Shaping an antibody Fv against an XRE family regulator

Our starting design is an antibody Fv that sits against helices of an XRE family transcriptional regulator from an unclassified Mesorhizobium. Every structure here is computed, and every change in binding is a prediction rather than a measurement.

The target: MQSTDIIDTVNAVLRSTRTRQRELAEFCRVTQGHVSKVLSRKVPPSAGLEADLADWLVKADSTATASGSELEEAMSRLRNAPEEHRMHILHILNNLSALV

The starting design: VH: DVQLQESGPSLVKPSQTLSLTCSVTGDSVSSRLWSWIRKFPGNRLEYMGFVEYTGYTYYNPSLKSRISITRDTSKNQYYLDLNSVTTEDTATYYCANGRMDYWGQGTLVTVSA VL: DIVLTQSPATLSVTPGNSVSLSCRASQSVDIDLHWYQQKSHESPRLLIKYASSRMSGIPSRFSGSGSGTDFTLSINSVETEDFGMYFCQQVEIVTYTFGGGTKLEIK

Computed backbone of the complex, before any changes:
Amino acid sequence: MQSTDIIDTVNAVLRSTRTRQRELAEFCRVTQGHVSKVLSRKVPPSAGLEADLADWLVKADSTATASGSELEEAMSRLRNAPEEHRMHILHILNNLSALV
Amino acid sequence: DVQLQESGPSLVKPSQTLSLTCSVTGDSVSSRLWSWIRKFPGNRLEYMGFVEYTGYTYYNPSLKSRISITRDTSKNQYYLDLNSVTTEDTATYYCANGRMDYWGQGTLVTVSA
Amino acid sequence: DIVLTQSPATLSVTPGNSVSLSCRASQSVDIDLHWYQQKSHESPRLLIKYASSRMSGIPSRFSGSGSGTDFTLSINSVETEDFGMYFCQQVEIVTYTFGGGTKLEIK
């Protein structure tokens, strides 16, 4: 049985979660330009980047909780929040997740 | 709420394949990421791998040549196959969701001649 | 692989007293560290995610702190149902790894 390729999987998950490549690049601690080249198959991912992409798949699943378009819309707005608010938003999200 | 339950044999002979089923209720196997974890005697926990909704699988490199994680979306189940087992594979096996906030009850699998 | 070292291996405490459990990572895991409780014959229960975020339904006497390589799980006024094993888990780098555990037992 052939498993799906990591690059195809990451591209599919970016689309379904409406995640920007910049966000993925920040997660993987690489430049957006490097992520773009890897996701378009211009350069192969390093073993370290492959591990980061697999980790991201787990984390992306964690933020796609029980359905509710309102919740998904709220999370999308928070992900697109101005950078100066990110630490505060992360703290709030962590506290909210304790409610489940 | 999500519920998971492991099922399968409690005794497997060395060199055979250990096959376990995780039955999921309260969420869809086809839309989420699902994991297998095991706990050895002596309280050592090991993350074994996951399958996610597009069909991509990740396996712990220490198990890569022996492990397979698959799913059957019509039954809302996912599976663990571990080939060529030895007594060192004796452990309690758990299925869990991607966030690892829902775990099955665990099933002890003993590998013995 | 990132090694997580939990100390002490066993912690004996009289109910009502407070305790702190340590988890130290061999390299920085930022805040990507979870804490689990496992009582005898039960599955692990996620207590704290991302170092300090208490899960829903977990009593407020449990709290987590730390970042980087040093993490602490604190239990204020231990109750009899708190005895059991406690594990930390790093989720910074797949493959995720667990600490060896701390057994919390009655003194």
């Amino acid at each position: 049985m052939q498993s799906t390729d990591i690059i195809d999987t990451v591209n599919a998950v970016l689309r379904s979660t409406r995640t920007r490549q910049r966000e993925l690049a920040e997660f993987c601690r690489v430049t957006q330009g490097h992520v773009s080249k890897v996701l378009s198959r211009k350069v192969p991912p390093s073993a370290g980047l492959e591990a980061d992409l697999a980790d991201w798949l787990v984390k992306a699943d964690s933020t796609a909780t029980a359905s509710g378009s309102e919740l998904e819309e709220a999370m999308s707005r928070l992900r697109n929040a101005p950078e100066e608010h990110r630490m505060h938003i992360l703290h709030i999200l962590n506290n909210l997740s304790a409610l489940v | 709420d999500v519920q998971l339950q492991e099922s399968g044999p409690s005794l497997v002979k060395p060199s055979q394949t250990l096959s376990l089923t995780c039955s999921v209720t309260g969420d869809s196997v086809s839309s989420r990421l699902w994991s297998w974890i095991r706990k050895f005697p002596g309280n050592r926990l090991e993350y074994m791998g996951f399958v996610e909704y597009t069909g991509y699988t990740y396996y712990n490199p220490s198990l890569k040549s022996r492990i397979s994680i698959t799913r059957d979306t019509s039954k809302n189940q996912y599976y663990l196959d571990l080939n060529s087992v030895t007594t060192e594979d004796t452990a309690t096996y758990y299925c869990a969701n991607g966030r690892m906030d829902y775990w099955g009850q665990g099933t002890l699998v003993t590998v013995s001649a | 692989d990132i090694v997580l070292t939990q100390s002490p291996a066993t912690l004996s405490v009289t109910p009502g007293n407070s305790v702190s459990l340590s988890c130290r990572a061999s390299q920085s895991v930022d805040i990507d560290l979870h804490w689990y409780q496992q009582k005898s014959h039960e599955s692990p229960r996620l207590l704290i995610k991302y170092a300090s975020s208490r899960m829903s339904g977990i009593p407020s006497r449990f709290s987590g702190s730390g970042s980087g390589t040093d993490f602490t799980l604190s239990i204020n006024s231990v109750e009899t149902e708190d005895f059991g094993m406690y594990f930390c888990q790093q989720v910074e780098i797949v493959t995720y790894t667990f600490g060896g555990g701390t057994k919390l037992e009655i003194k």

Numbering runs sequentially along each chain, with no antibody scheme, and residues without a VH or VL label belong to the target.

CDR-H2 lies along the target's first helix. VH Glu52 and VH Thr54 rest on Thr9, VH Tyr53 reaches Val13 and Ser16, and VH Tyr56 covers Asp5, Ile6, Thr9 and Leu57. On a later helix, VH Leu33, VH Phe50 and VL Tyr96 gather around Val58, while VH Arg32 pairs with Asp61 and VH Arg99 lies against Ser62 and Thr65. CDR-L3 runs past Asp55 and Lys59. This design is the current lead as we begin.

Trial 1. We evaluate VL E92D with VL Y96I, and the pair is predicted to hurt binding. In the current lead, VL Glu92 forms a salt bridge with Arg29, and VL Tyr96 hydrogen-bonds to Asp55 while leaning on Val58. Aspartate has a shorter reach and isoleucine has no hydroxyl, but the variant yields no reliable pose, so we cannot say which change matters.

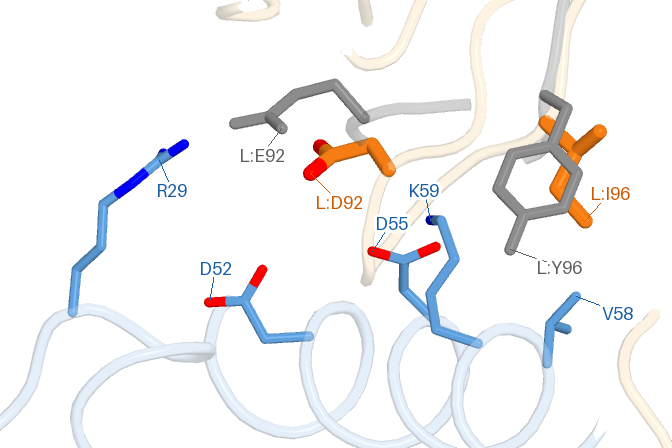
VL E92D and VL Y96I, overlaid on the earlier pose near Arg29, Asp55 and Val58, with old side chains gray, new ones orange and target residues blue. Throughout, dashed lines are the polar contacts of just the one model drawn; the description keeps to bonds found in a majority of the models.

Trial 2. Per the model, VH F50V with VL S53L probably lowers affinity for the target. VH Phe50 sits against Val58, whereas VL Ser53 has no lasting contact. A valine might leave a gap where the ring meets that hydrophobic side chain, though with two swaps and an uncertain pose this is only an inference.

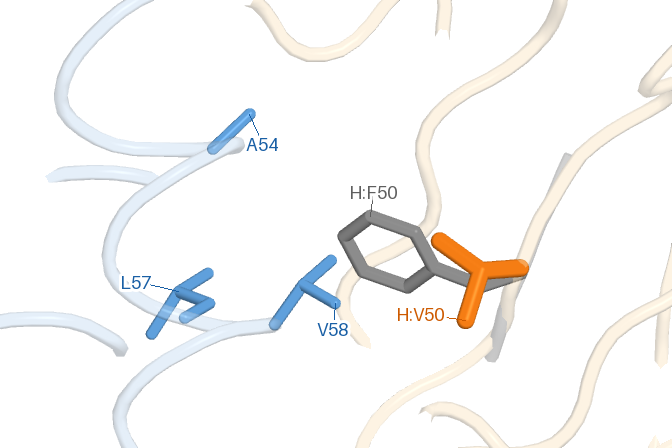
VH F50V, overlaid on the earlier pose beside Ala54, Leu57 and Val58.

Trial 3. Next come VH R32N and VL K49T, and predicted affinity falls. VH Arg32 engages Asp61 through a salt bridge and a hydrogen bond to its backbone, while VL Lys49, in the framework, makes no regular contact. Asparagine lacks arginine's charge and length, which may matter, but the model cannot place this variant with confidence.

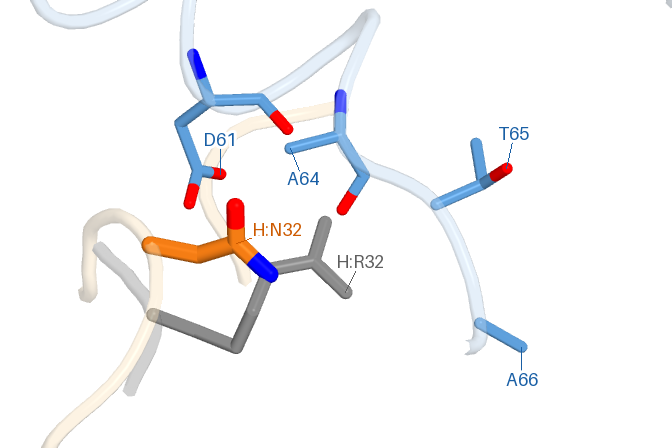
VH R32N, overlaid on the earlier pose near Asp61, Ala64 and Thr65.

Trial 4. In terms of predicted binding, VH Y56M is a step backward from the current lead. The tyrosine spreads across Asp5, Ile6, Thr9 and Leu57, and with methionine no dependable pose emerges. Since this swap comes alone, it suggests that a flexible hydrophobic chain is a poor substitute for a broad, rigid ring here.

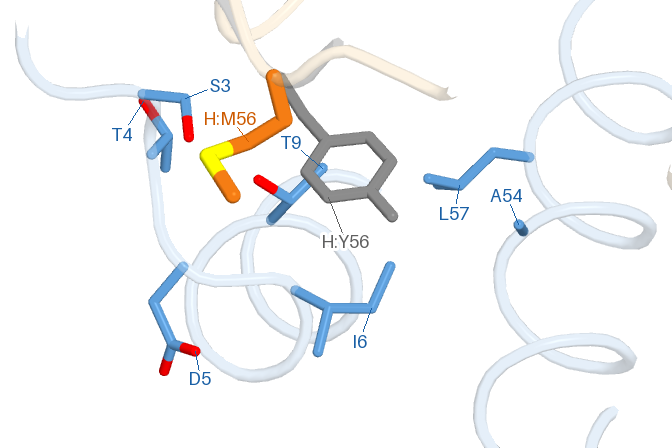
VH Y56M, overlaid on the earlier pose among Asp5, Ile6, Thr9 and Leu57.

Trial 5. The computed consequence of VL Y96T is strengthened binding. The tyrosine's hydrogen bond to Asp55 and its contact with Val58 disappear, and the threonine makes no persistent contact of its own, so the contacts do not explain the gain. Isoleucine here fared worse in trial 1, though alongside another swap, so we cannot conclude that any smaller residue will do. We carry VL Y96T forward.

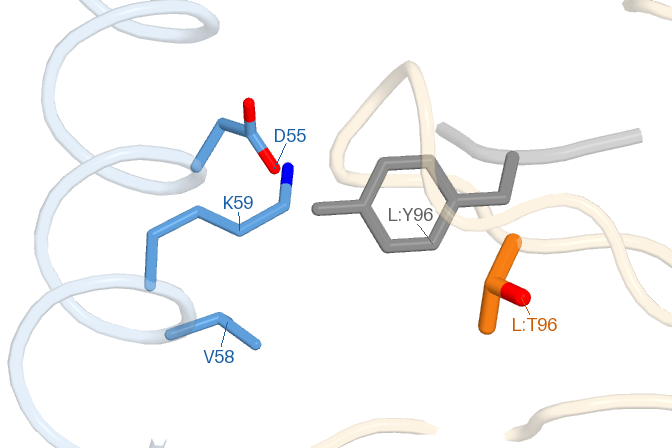
VL Y96T beside Asp55, Val58 and Lys59.

Trial 6. The variant with VH Y53R and VH G55T should, by prediction, bind far less tightly than the current lead. VH Tyr53 lies on Val13 and hydrogen-bonds to Ser16, and VH Gly55 just grazes Gln2 and Ser3. Arginine may suit the valine poorly, or threonine may strain a loop that relies on glycine's flexibility. Without a trustworthy pose, both remain guesses.

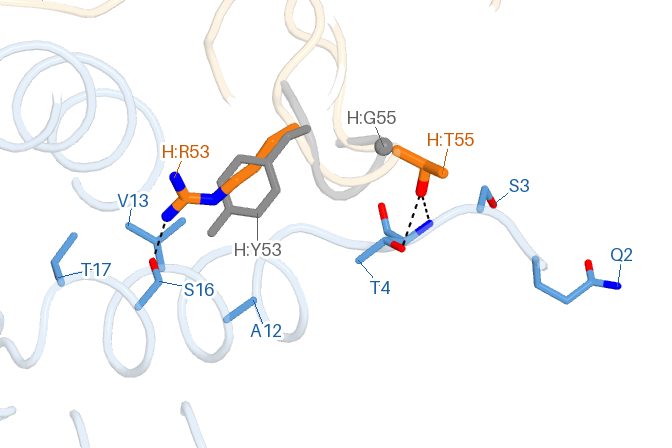
VH Y53R and VH G55T near Gln2, Ser3, Val13 and Ser16.

Trial 7. We evaluate VH E52F with VH Y56K, and together they are predicted to hurt binding badly. In the current lead, VH Glu52 only brushes Thr9 and Val13, while VH Tyr56 covers Ile6, Thr9 and Leu57. The variant has no settled pose. Putting lysine on that largely nonpolar patch is a plausible cause, given trial 4, but the phenylalanine's effect cannot be separated out.

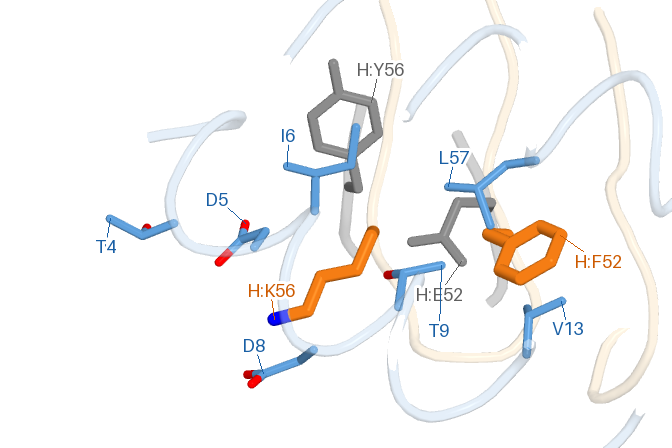
VH E52F and VH Y56K near Ile6, Thr9, Val13 and Leu57.

Trial 8. According to the model, VH E52Y with VL E92L probably boosts affinity by a large margin. Where the glutamate hardly reached the target, VH Tyr52 nestles against Thr9, Val13, Leu57 and Asp61 and hydrogen-bonds to the backbone of Leu57. VL Glu92 was by now only skimming Asp55 and Lys59, and VL Leu92 makes a backbone hydrogen bond to Lys59. VL Val94 gains a backbone bond to Asp55 but leaves Ala51, and VH Arg32 loses its bond to the Asp61 backbone.

A ring spanning both helices is an attractive explanation, as is removing negative charge near Asp55 and Asp61. Neither swap is tested alone, however, so the credit goes to the pair, and both join the current lead.

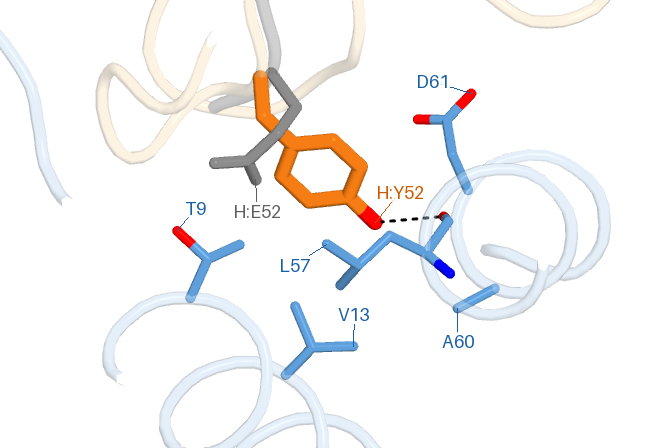
VH E52Y among Thr9, Val13, Leu57 and Asp61.

Trial 9. We modify the binder with VH T54A and VL Y50I, and its predicted affinity falls sharply. VH Ala54 still touches Thr9, but the threonine's hydrogen bond to it is gone, as is a backbone bond to Thr4. VL Tyr50 had only a glancing contact with Ser62, and isoleucine keeps none. Elsewhere, VH Tyr56 adds a backbone bond to Thr9 and contact with Ala54, VL Asp32 pairs with Lys59, and VH Arg99 loses a salt bridge to Glu70. The missing threonine hydroxyl is a reasonable suspect, though it is not isolated.

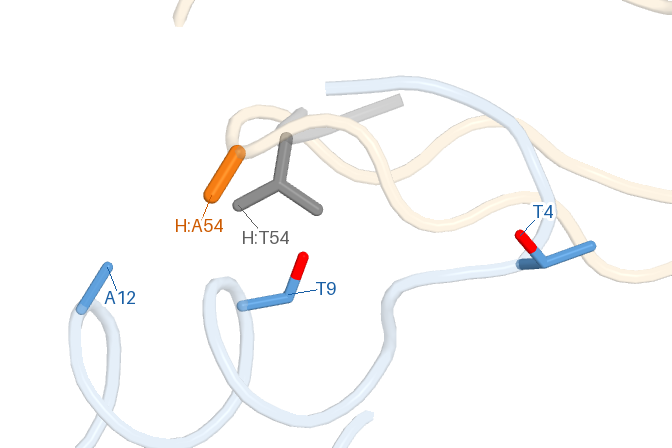
VH T54A beside Thr4, Thr9 and Ala12.

Trial 10. For modelled binding, VH Y53M with VH R99W is a step back from the current lead. Methionine scarcely reaches Val13, on which the tyrosine rested. VH Trp99 keeps the arginine's contact and backbone-directed bond with Ser62 and adds contact with Thr65, but gives up the bond to the Ala64 backbone and the salt bridge to Glu70. VL Val94 also loses its bond to Asp55. The added bulk apparently does not repay these losses.

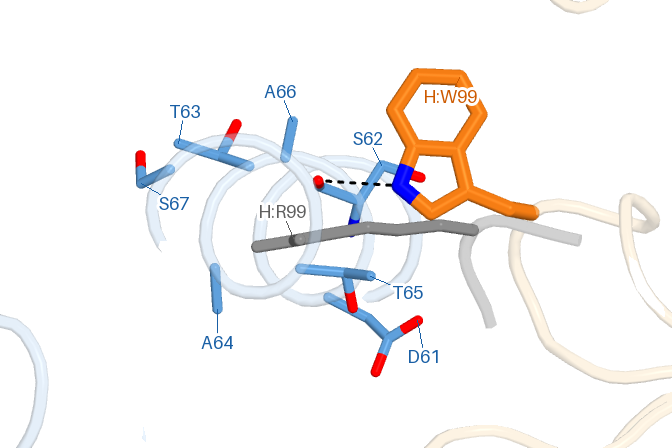
VH R99W near Ser62, Ala64 and Thr65.

Trial 11. The expected consequence of VL S53Q with VL I93N is preserved binding. VL position 53 stays clear of the target, and VL Asn93 grazes Asp55 much as the isoleucine did. VH Arg99 picks up contact with Thr65, but little else moves, which fits the level result. We keep the current lead.

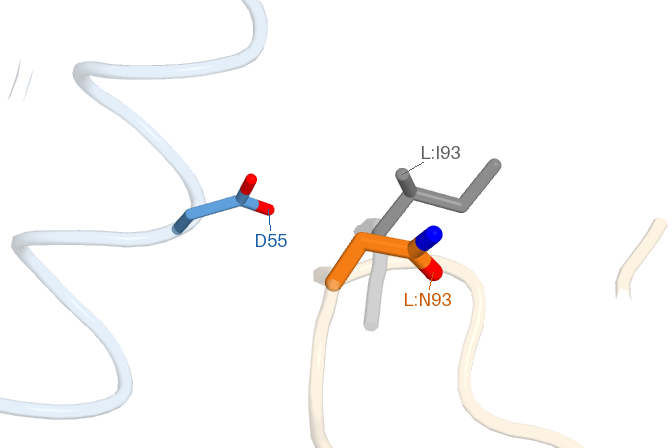
VL I93N beside Asp55.

Trial 12. The variant with VL S53T and VL I93K is expected to bind more tightly than the current lead. VL Thr53 remains out of contact, but VL Lys93 turns a faint touch on Asp55 into a salt bridge. VL Asp32 also pairs with Lys59, while VH Arg99 lets go of Glu70. Since neutral asparagine made no headway in trial 11, the lysine's charge and reach are the likely explanation, although the threonine may contribute. Both swaps are carried forward.

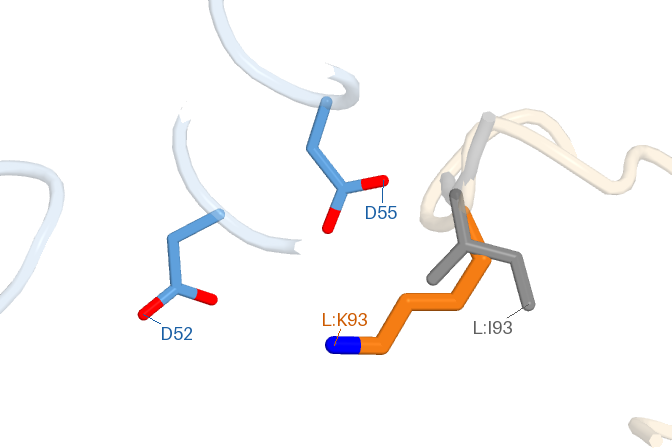
VL I93K near Asp52 and Asp55.

Trial 13. We evaluate VH Y56S, which is predicted to hurt binding severely. Serine hydrogen-bonds to Thr9 and the backbone of Asp5, and VH Arg32 regains its salt bridge and hydrogen bond with Asp61. Yet the ring's packing over Asp5, Ile6, Thr9 and Leu57 is gone. Together with the methionine and lysine variants, this suggests that broad aromatic coverage is worth more here than added polar bonds.

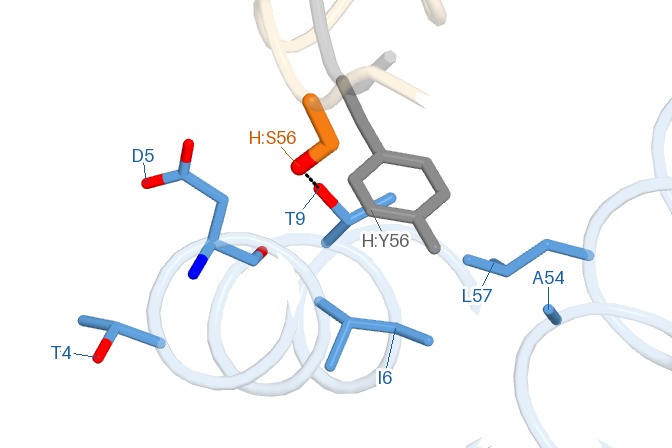
VH Y56S among Asp5, Ile6, Thr9 and Leu57.

Trial 14. Per the model, VH Y53I with VH R99N probably reduces affinity. Isoleucine loses the tyrosine's hold on Val13 and Ser16. VH Asn99 hydrogen-bonds to Ser62 and lies against it and Thr65, but lacks the arginine's bonds to the backbone of Ser62 and Ala64. VL Val94 gains some packing on Asp55. As in trial 10, these two positions change together, so either could be responsible.

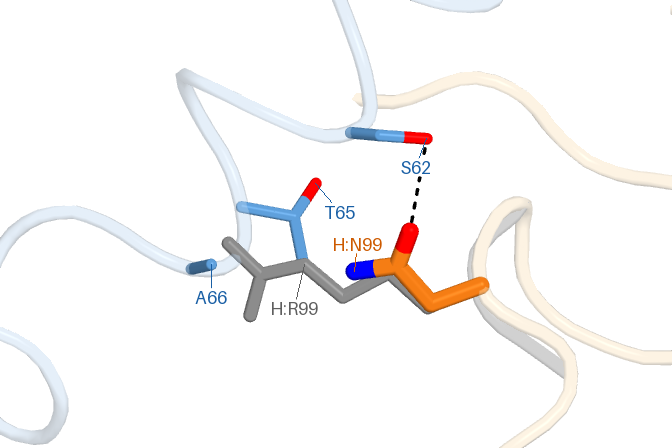
VH R99N near Ser62, Thr65 and Ala66, with the earlier binder overlaid on the new pose.

Trial 15. We introduce VH D27N and VH G98H, and computed affinity drops steeply. VH position 27 makes no lasting contact either way. VH Gly98 hardly touched Asp61 and Ser62, whereas histidine presses on Asp61 and Thr65 and hydrogen-bonds to the latter. Meanwhile VH Leu33 loses its backbone bond to Asp61, and VH Tyr53 comes away from Val13 and Ser16. The larger side chain may be wedging VH off its other contacts.

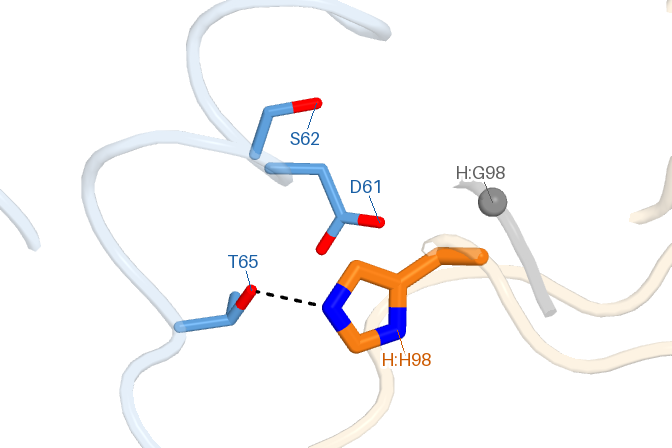
VH G98H beside Asp61, Ser62 and Thr65.

The best design overall is the one from trial 12, carrying VH E52Y and VL S53T, E92L, I93K and Y96T. Its modelled interface is confident, and it is predicted to bind far better than the start.

The final design: VH: DVQLQESGPSLVKPSQTLSLTCSVTGDSVSSRLWSWIRKFPGNRLEYMGFVYYTGYTYYNPSLKSRISITRDTSKNQYYLDLNSVTTEDTATYYCANGRMDYWGQGTLVTVSA VL: DIVLTQSPATLSVTPGNSVSLSCRASQSVDIDLHWYQQKSHESPRLLIKYASTRMSGIPSRFSGSGSGTDFTLSINSVETEDFGMYFCQQVLKVTTTFGGGTKLEIK

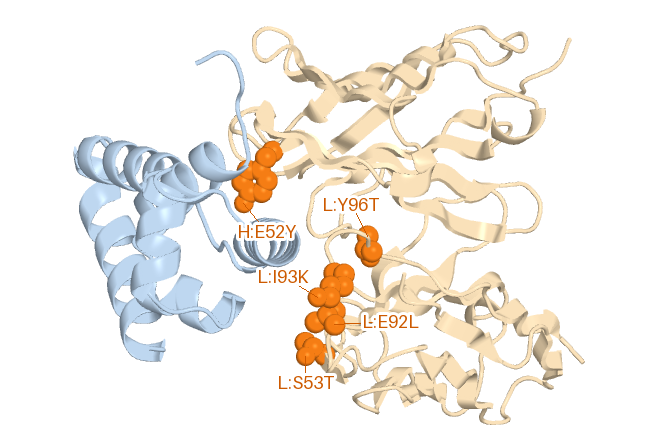
The whole final complex, with the target pale blue, the binder pale orange and side chains that differ from the start shown as orange spheres.

So what does this target want? The predictions favor aromatic coverage of the surface formed by Ile6, Thr9, Val13 and Leu57. The clearest case is VH Tyr56, supported by swaps made alone. Paired swaps point to tyrosines at VH 52 and 53, whose hydroxyls can reach the Leu57 backbone and Ser16, and to threonine at VH 54 for Thr9. Val58 is covered by the hydrophobic VH Leu33, VH Phe50 and VL Val94.

Around that core, the predictions favor matched polar partners: VL Lys93 for Asp55, VL Asp32 and the CDR-L3 backbone for Lys59, and VH Arg99 for the backbone of Ser62 and Ala64. They also favor threonine over tyrosine at VL 96, for reasons the contacts leave open. They argue against trading the CDR-H2 rings for small, flexible or charged side chains and, more tentatively, against glutamates at VH 52 and VL 92 or bulk in place of the glycines at VH 55 and 98. Above all, they warn against accepting a new hydrogen bond at the price of established packing.